The starting design is a nanobody (VHH) of 118 residues, modelled against a bacterial GIY-YIG domain-containing protein.

Target sequence: MAKRNIYKYDFKLGNKILHSGITNDMERREKEHQIGWPSGHIVQVGNRTTRKAAEDWEDSKHKTITPKQK

Starting nanobody: EVQLVESGGGLVQPGRSLTLSCAASGFISDAYALGWYRQAPGKQRELVAAIYRTRTKYADSVKGRFTISRDNAKNSIYLQMNSLRPEDTALYYCARRRPLGREGDRVWGQGTQVTVSS

Nothing here is measured in a lab: structures and outcomes alike are computed predictions. Numbering runs sequentially along each chain, with no antibody scheme.

The nanobody lays CDR3 across a mixed hydrophobic and charged surface. Its L100 rests against target F11, L18, H19 and W37, while the backbones of P99, L100 and G101 hydrogen bond to target H33, H19 and R29, respectively. Binder R102 pairs with target D59, and binder E103 with target R28. Binder R97 and R106 both engage target E32, as does framework Y37. In CDR2, Y52, R55 and K57 gather around target I35. Each mutant is compared with the baseline, the best design up to that point.

L100Y, in CDR3, gives a predicted loss. Leucine fits against the target's F11, L18 and W37, whereas the tyrosine mutant cannot be placed reliably. A larger, rigid ring may suit this patch poorly.

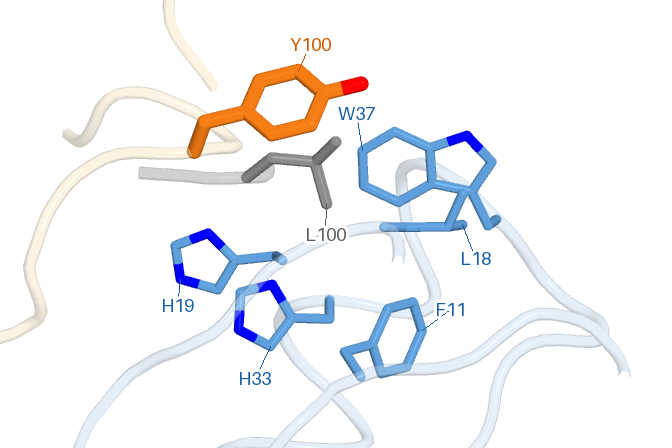
L100Y is shown with the old side chain in gray, the new one in orange, and target F11, L18, H19, H33 and W37 in blue. Throughout, dashed lines are the polar contacts of just the one model drawn; the description keeps to bonds found in a majority of the models.

T56E, in CDR2, leaves predicted affinity about the same. Threonine and glutamate both only graze target I35, and the added charge finds no partner. T56 stays.

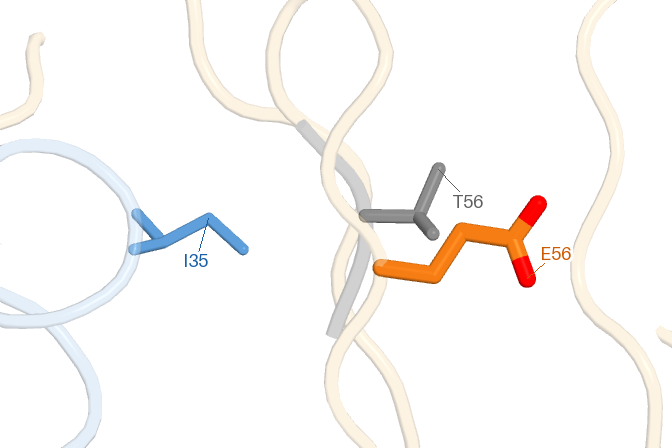
T56E is shown beside target I35.

With R55L, the modelled interaction is essentially unchanged. Arginine hydrogen bonds to the backbone of target I35 and G36 and lies against I35 and P38. Leucine merely brushes I35, while binder P99 picks up contact with target W37. The arginine's hydrogen bonds appear dispensable, but the mutation is not kept.

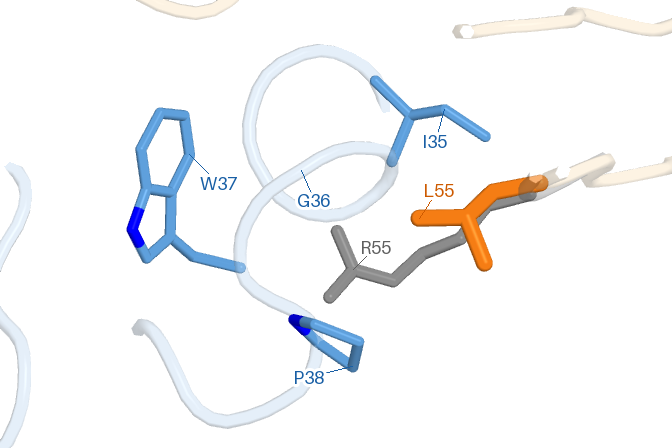
R55L is shown with target I35, G36, W37 and P38.

R97K/R102W is predicted to weaken binding greatly. In the baseline, R97 hydrogen bonds to the backbone of target E32, and R102 forms a salt bridge with target D59 while touching E58 and H62. The mutant has no dependable pose. Removing a positive charge from that acidic patch is a plausible cause, though the two mutations cannot be separated.

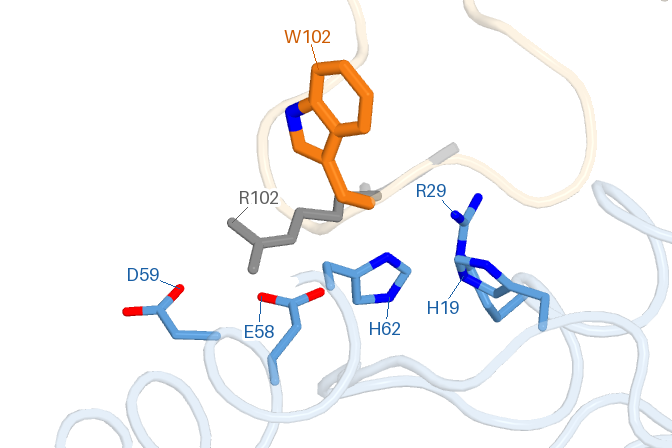
R102W, with the mutant laid onto the earlier design's pose, is shown with target H19, R29, E58, D59 and H62.

K57L/R106M brings a predicted gain and becomes the baseline. L57 keeps the lysine's contact with target K31 and loses the one with I35. M106 makes no lasting contact, giving up a salt bridge to target E32 but also withdrawing a positive charge from beside target R28 and R29. Less repulsion from this basic stretch may explain the result, but neither mutation can be credited alone.

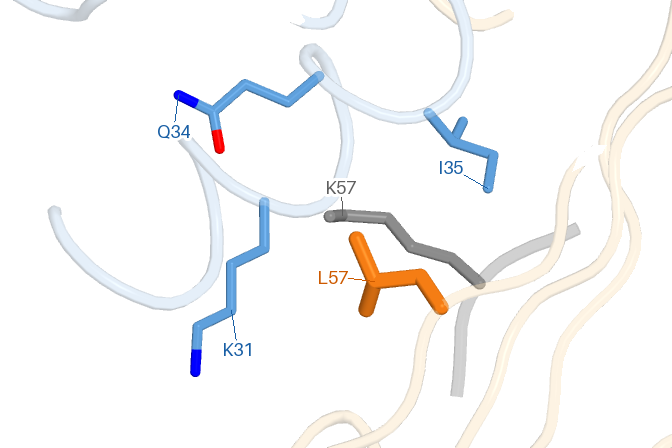
K57L is shown with target K31, Q34 and I35.

With E103L, predicted affinity falls sharply. Glutamate hydrogen bonds to target T23 and forms a salt bridge with target R28. Leucine touches target T23 and R29 but can make neither polar interaction, and binder R97 now sits near the like charge of target R29. Nonpolar contact seems a poor substitute for the carboxylate.

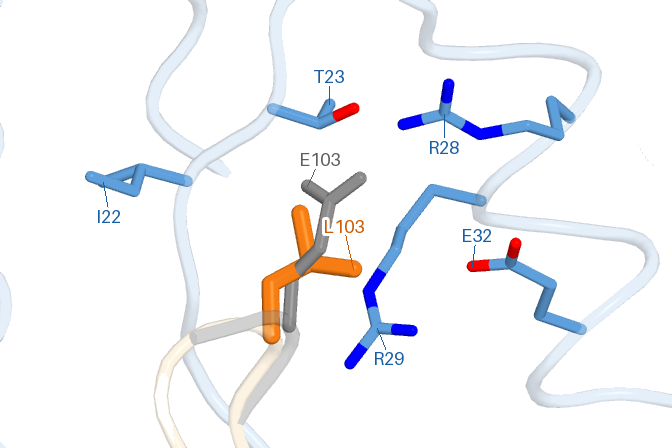
E103L is shown among target I22, T23, R28, R29 and E32.

R55T makes no appreciable difference to predicted binding and is set aside. Threonine retains contact with target I35, without the arginine's backbone hydrogen bonds or its reach to target P38. As with leucine, losing these seems to cost little.

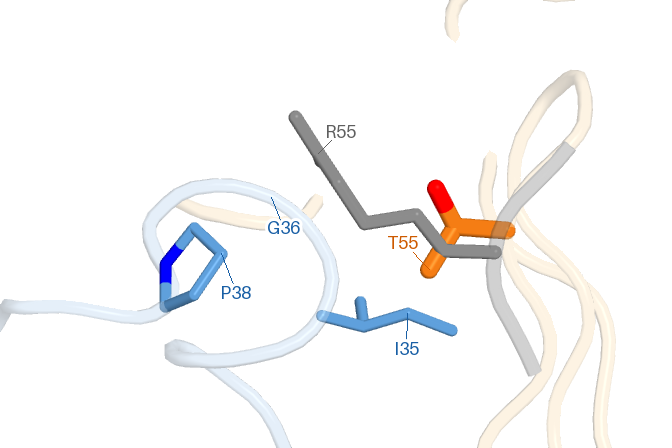
R55T is shown next to target I35, G36 and P38.

A31G, in CDR1, is neutral in the prediction, so A31 remains. Neither residue holds a contact with the target, which is consistent with the methyl group mattering little.

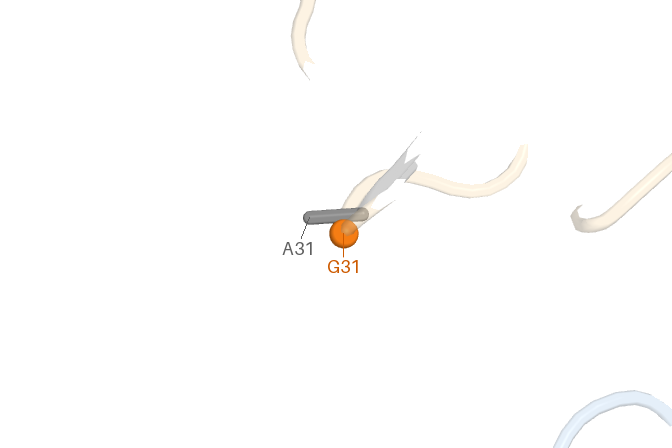
A31G is shown with no target residue close enough to draw.

The G101W mutant is expected to be a much weaker binder. Glycine's backbone hydrogen bonds to target R29, and with tryptophan the placement of the nanobody becomes uncertain. The loop probably runs too close to the target for a bulky ring, or needs a backbone shape that glycine adopts easily.

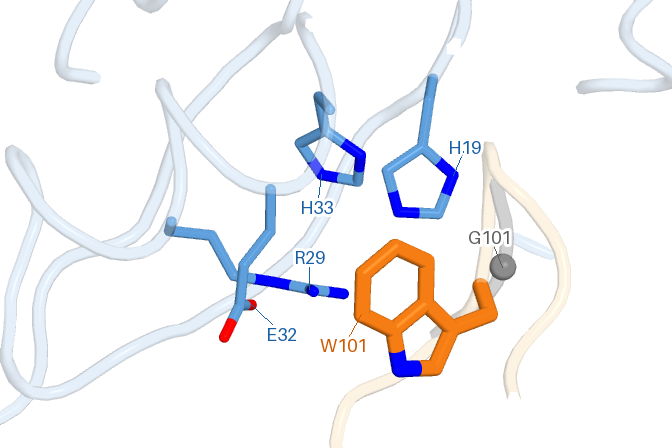
G101W is shown with target H19, R29, E32 and H33.

A33K/L100S produces a large predicted loss. Baseline A33, in CDR1, only skims target I35, while L100 covers the target's hydrophobic patch. The mutant yields no trustworthy pose. Serine would plausibly leave that patch uncovered, but the long, charged lysine could also contribute.

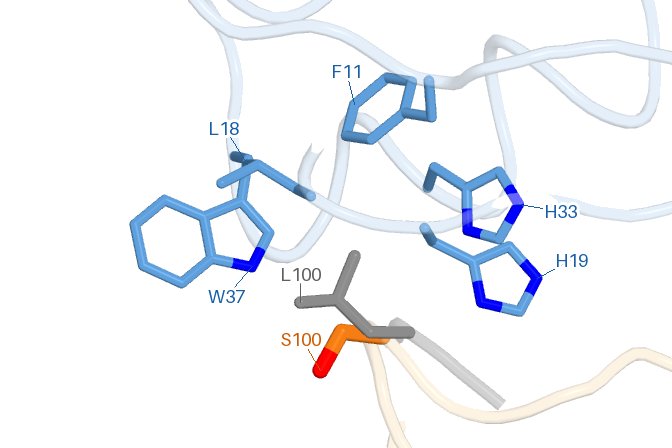
L100S, with the mutant laid onto the earlier design's pose, is shown with target F11, L18, H19, H33 and W37.

With E103W, the modelled interaction gets much weaker. Tryptophan cannot reproduce the glutamate's salt bridge to target R28, and its own contacts are too uncertain to describe. Since the smaller leucine also fares badly, the missing carboxylate is a likelier shared cause than bulk.

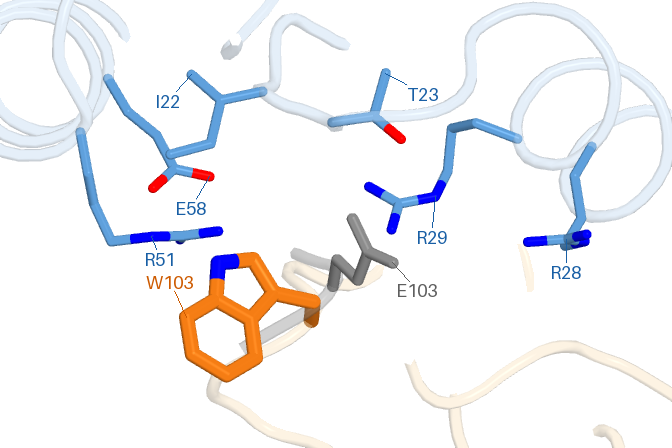
E103W is shown with target I22, T23, R28, R29, R51 and E58.

E103Y is also predicted to weaken binding severely. Tyrosine still lies against target R29, but its hydroxyl does not recover the bonds to target T23 and R28. Aliphatic and aromatic replacements alike thus point to a need for glutamate's charge and hydrogen bonding.

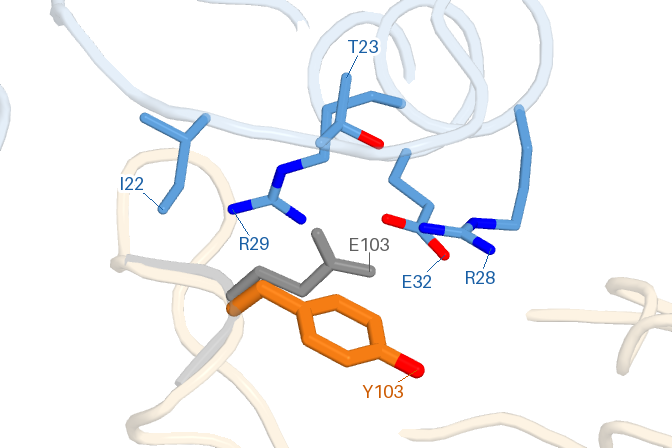
E103Y is shown with target I22, T23, R28, R29 and E32.

For L100E/R102F, predicted affinity falls steeply. E100 preserves the backbone hydrogen bond to target H19 and contact with W37, but loses target F11 and L18. F102 rests on target H19, E58 and H62, without the salt bridges that arginine makes to E58 and D59 in this baseline. Charge on a hydrophobic patch and a neutral ring on an acidic one both look unfavorable, and their shares are unknown.

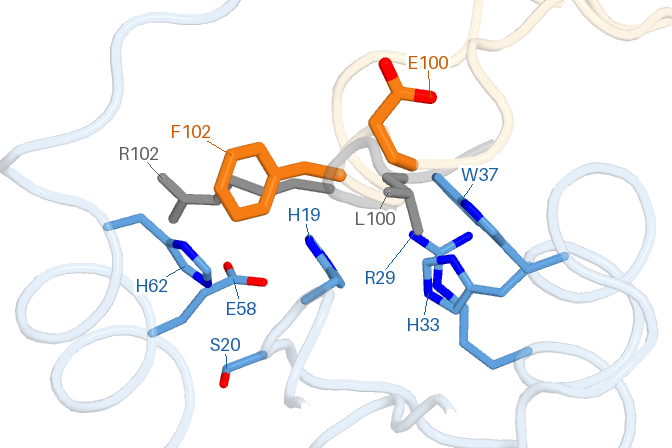
L100E/R102F is shown with target H19, S20, R29, H33, W37, E58 and H62.

R55Y/L57R leaves the modelled interaction about level and is not carried forward. Y55 keeps only the contact with target I35. R57 trades target K31 for contact and a hydrogen bond with Q34, and framework L47 now meets target K31 and E32. This edge of the interface seems able to rearrange with little net effect.

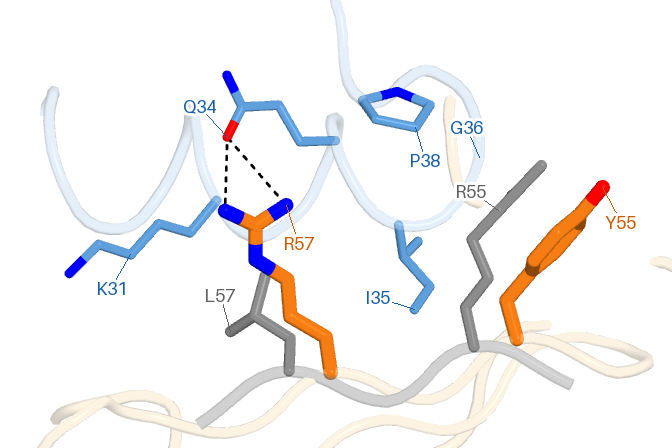
R55Y/L57R is shown with target K31, Q34, I35, G36 and P38.

With G104R, predicted affinity rises, and the mutation joins the baseline. Glycine has no stable contact, whereas arginine forms salt bridges with target E58 and D59. Binder R102 gives up its own bridge to E58, so the new pairing with this acidic helix apparently outweighs what it displaces.

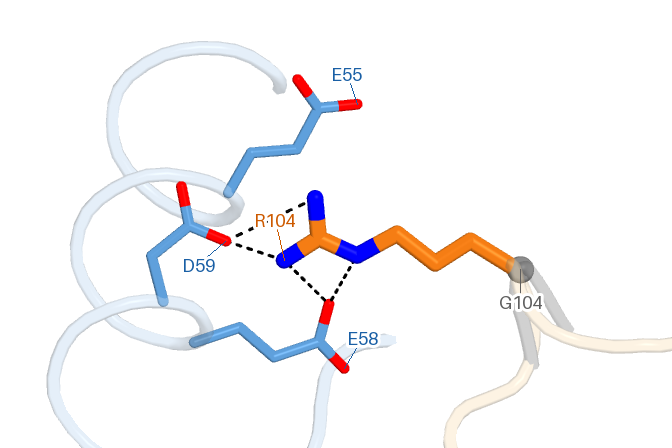
G104R is shown with target E55, E58 and D59.

R97Y is predicted to strengthen binding and is carried forward. Tyrosine preserves the arginine's contact with target E32, including the hydrogen bond to its backbone, and adds contact with target I35. Binder P99 also reaches I35, while binder L100 stops packing against target H19. Fuller coverage of the hydrophobic I35 is a reasonable explanation.

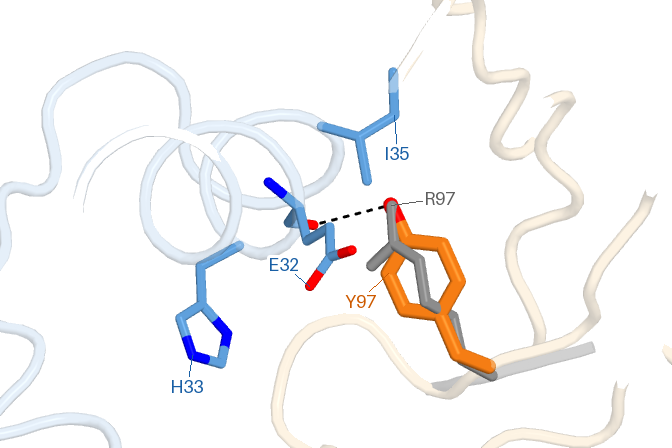
R97Y is shown beside target E32, H33 and I35.

L57R, now on its own, has no clear effect on predicted affinity, so L57 stays. Its contact shifts from target K31 to I35, and framework L47 touches target E32. Positive charge is evidently tolerated here, which cautions against attributing the earlier predicted gain to K57L.

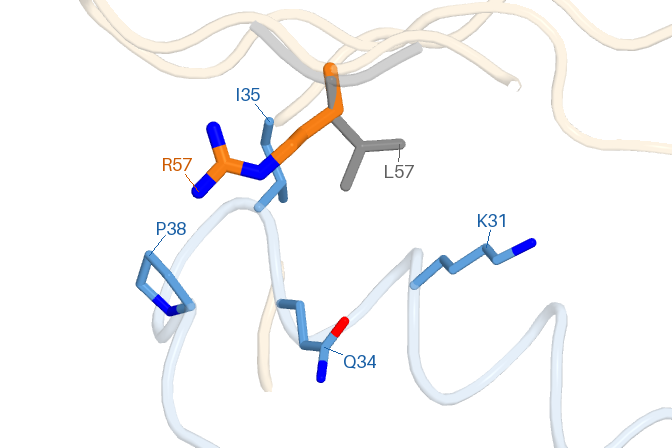
L57R is shown with target K31, Q34, I35 and P38.

L34M, in CDR1, leaves predicted binding much as it is and is not adopted. Neither side chain engages the target steadily, and one hydrophobic residue replaces another of similar size.

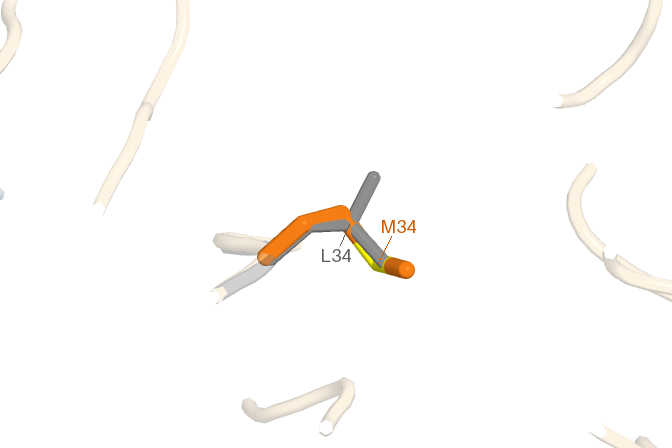
L34M is shown with no target residue near enough to draw.

The best design overall is K57L/R97Y/G104R/R106M. It has a confidently modelled interface and is expected to be a much stronger binder than the starting nanobody.

Final sequence: EVQLVESGGGLVQPGRSLTLSCAASGFISDAYALGWYRQAPGKQRELVAAIYRTRTLYADSVKGRFTISRDNAKNSIYLQMNSLRPEDTALYYCARYRPLGRERDMVWGQGTQVTVSS

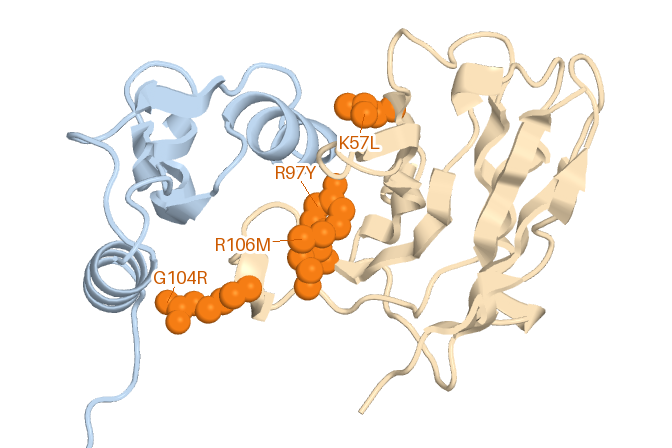
The whole final complex is shown with the target in pale blue, the binder in pale orange and the side chains that differ from the start as orange spheres.

For this target, the predictions favor an interface carried by CDR3. They favor leucine at binder position 100 against target F11, L18 and W37, followed by glycine at 101, where the backbone hydrogen bonds to target H19 and R29. Charges do best when matched locally: glutamate at 103 for target T23 and R28, and arginine at 104 for target E58 and D59. Tyrosine at 97 suits target E32 and I35 by combining a hydrogen bond with a nonpolar ring. Binder R102 is prudent to keep, although it is changed only in double mutants and ends up touching target E58 and H62 without a salt bridge. A neutral residue at 106 may help near target R28 and R29, also on paired evidence only.

Binder positions 55 to 57 tolerate varied side chains, and the mild changes at 31 and 34 offer no predicted gain. The predictions argue against replacing the carboxylate at 103 with a hydrophobic or aromatic group, putting a bulky residue at 101, or exchanging the leucine at 100 for tyrosine or, less certainly, a small polar or acidic side chain.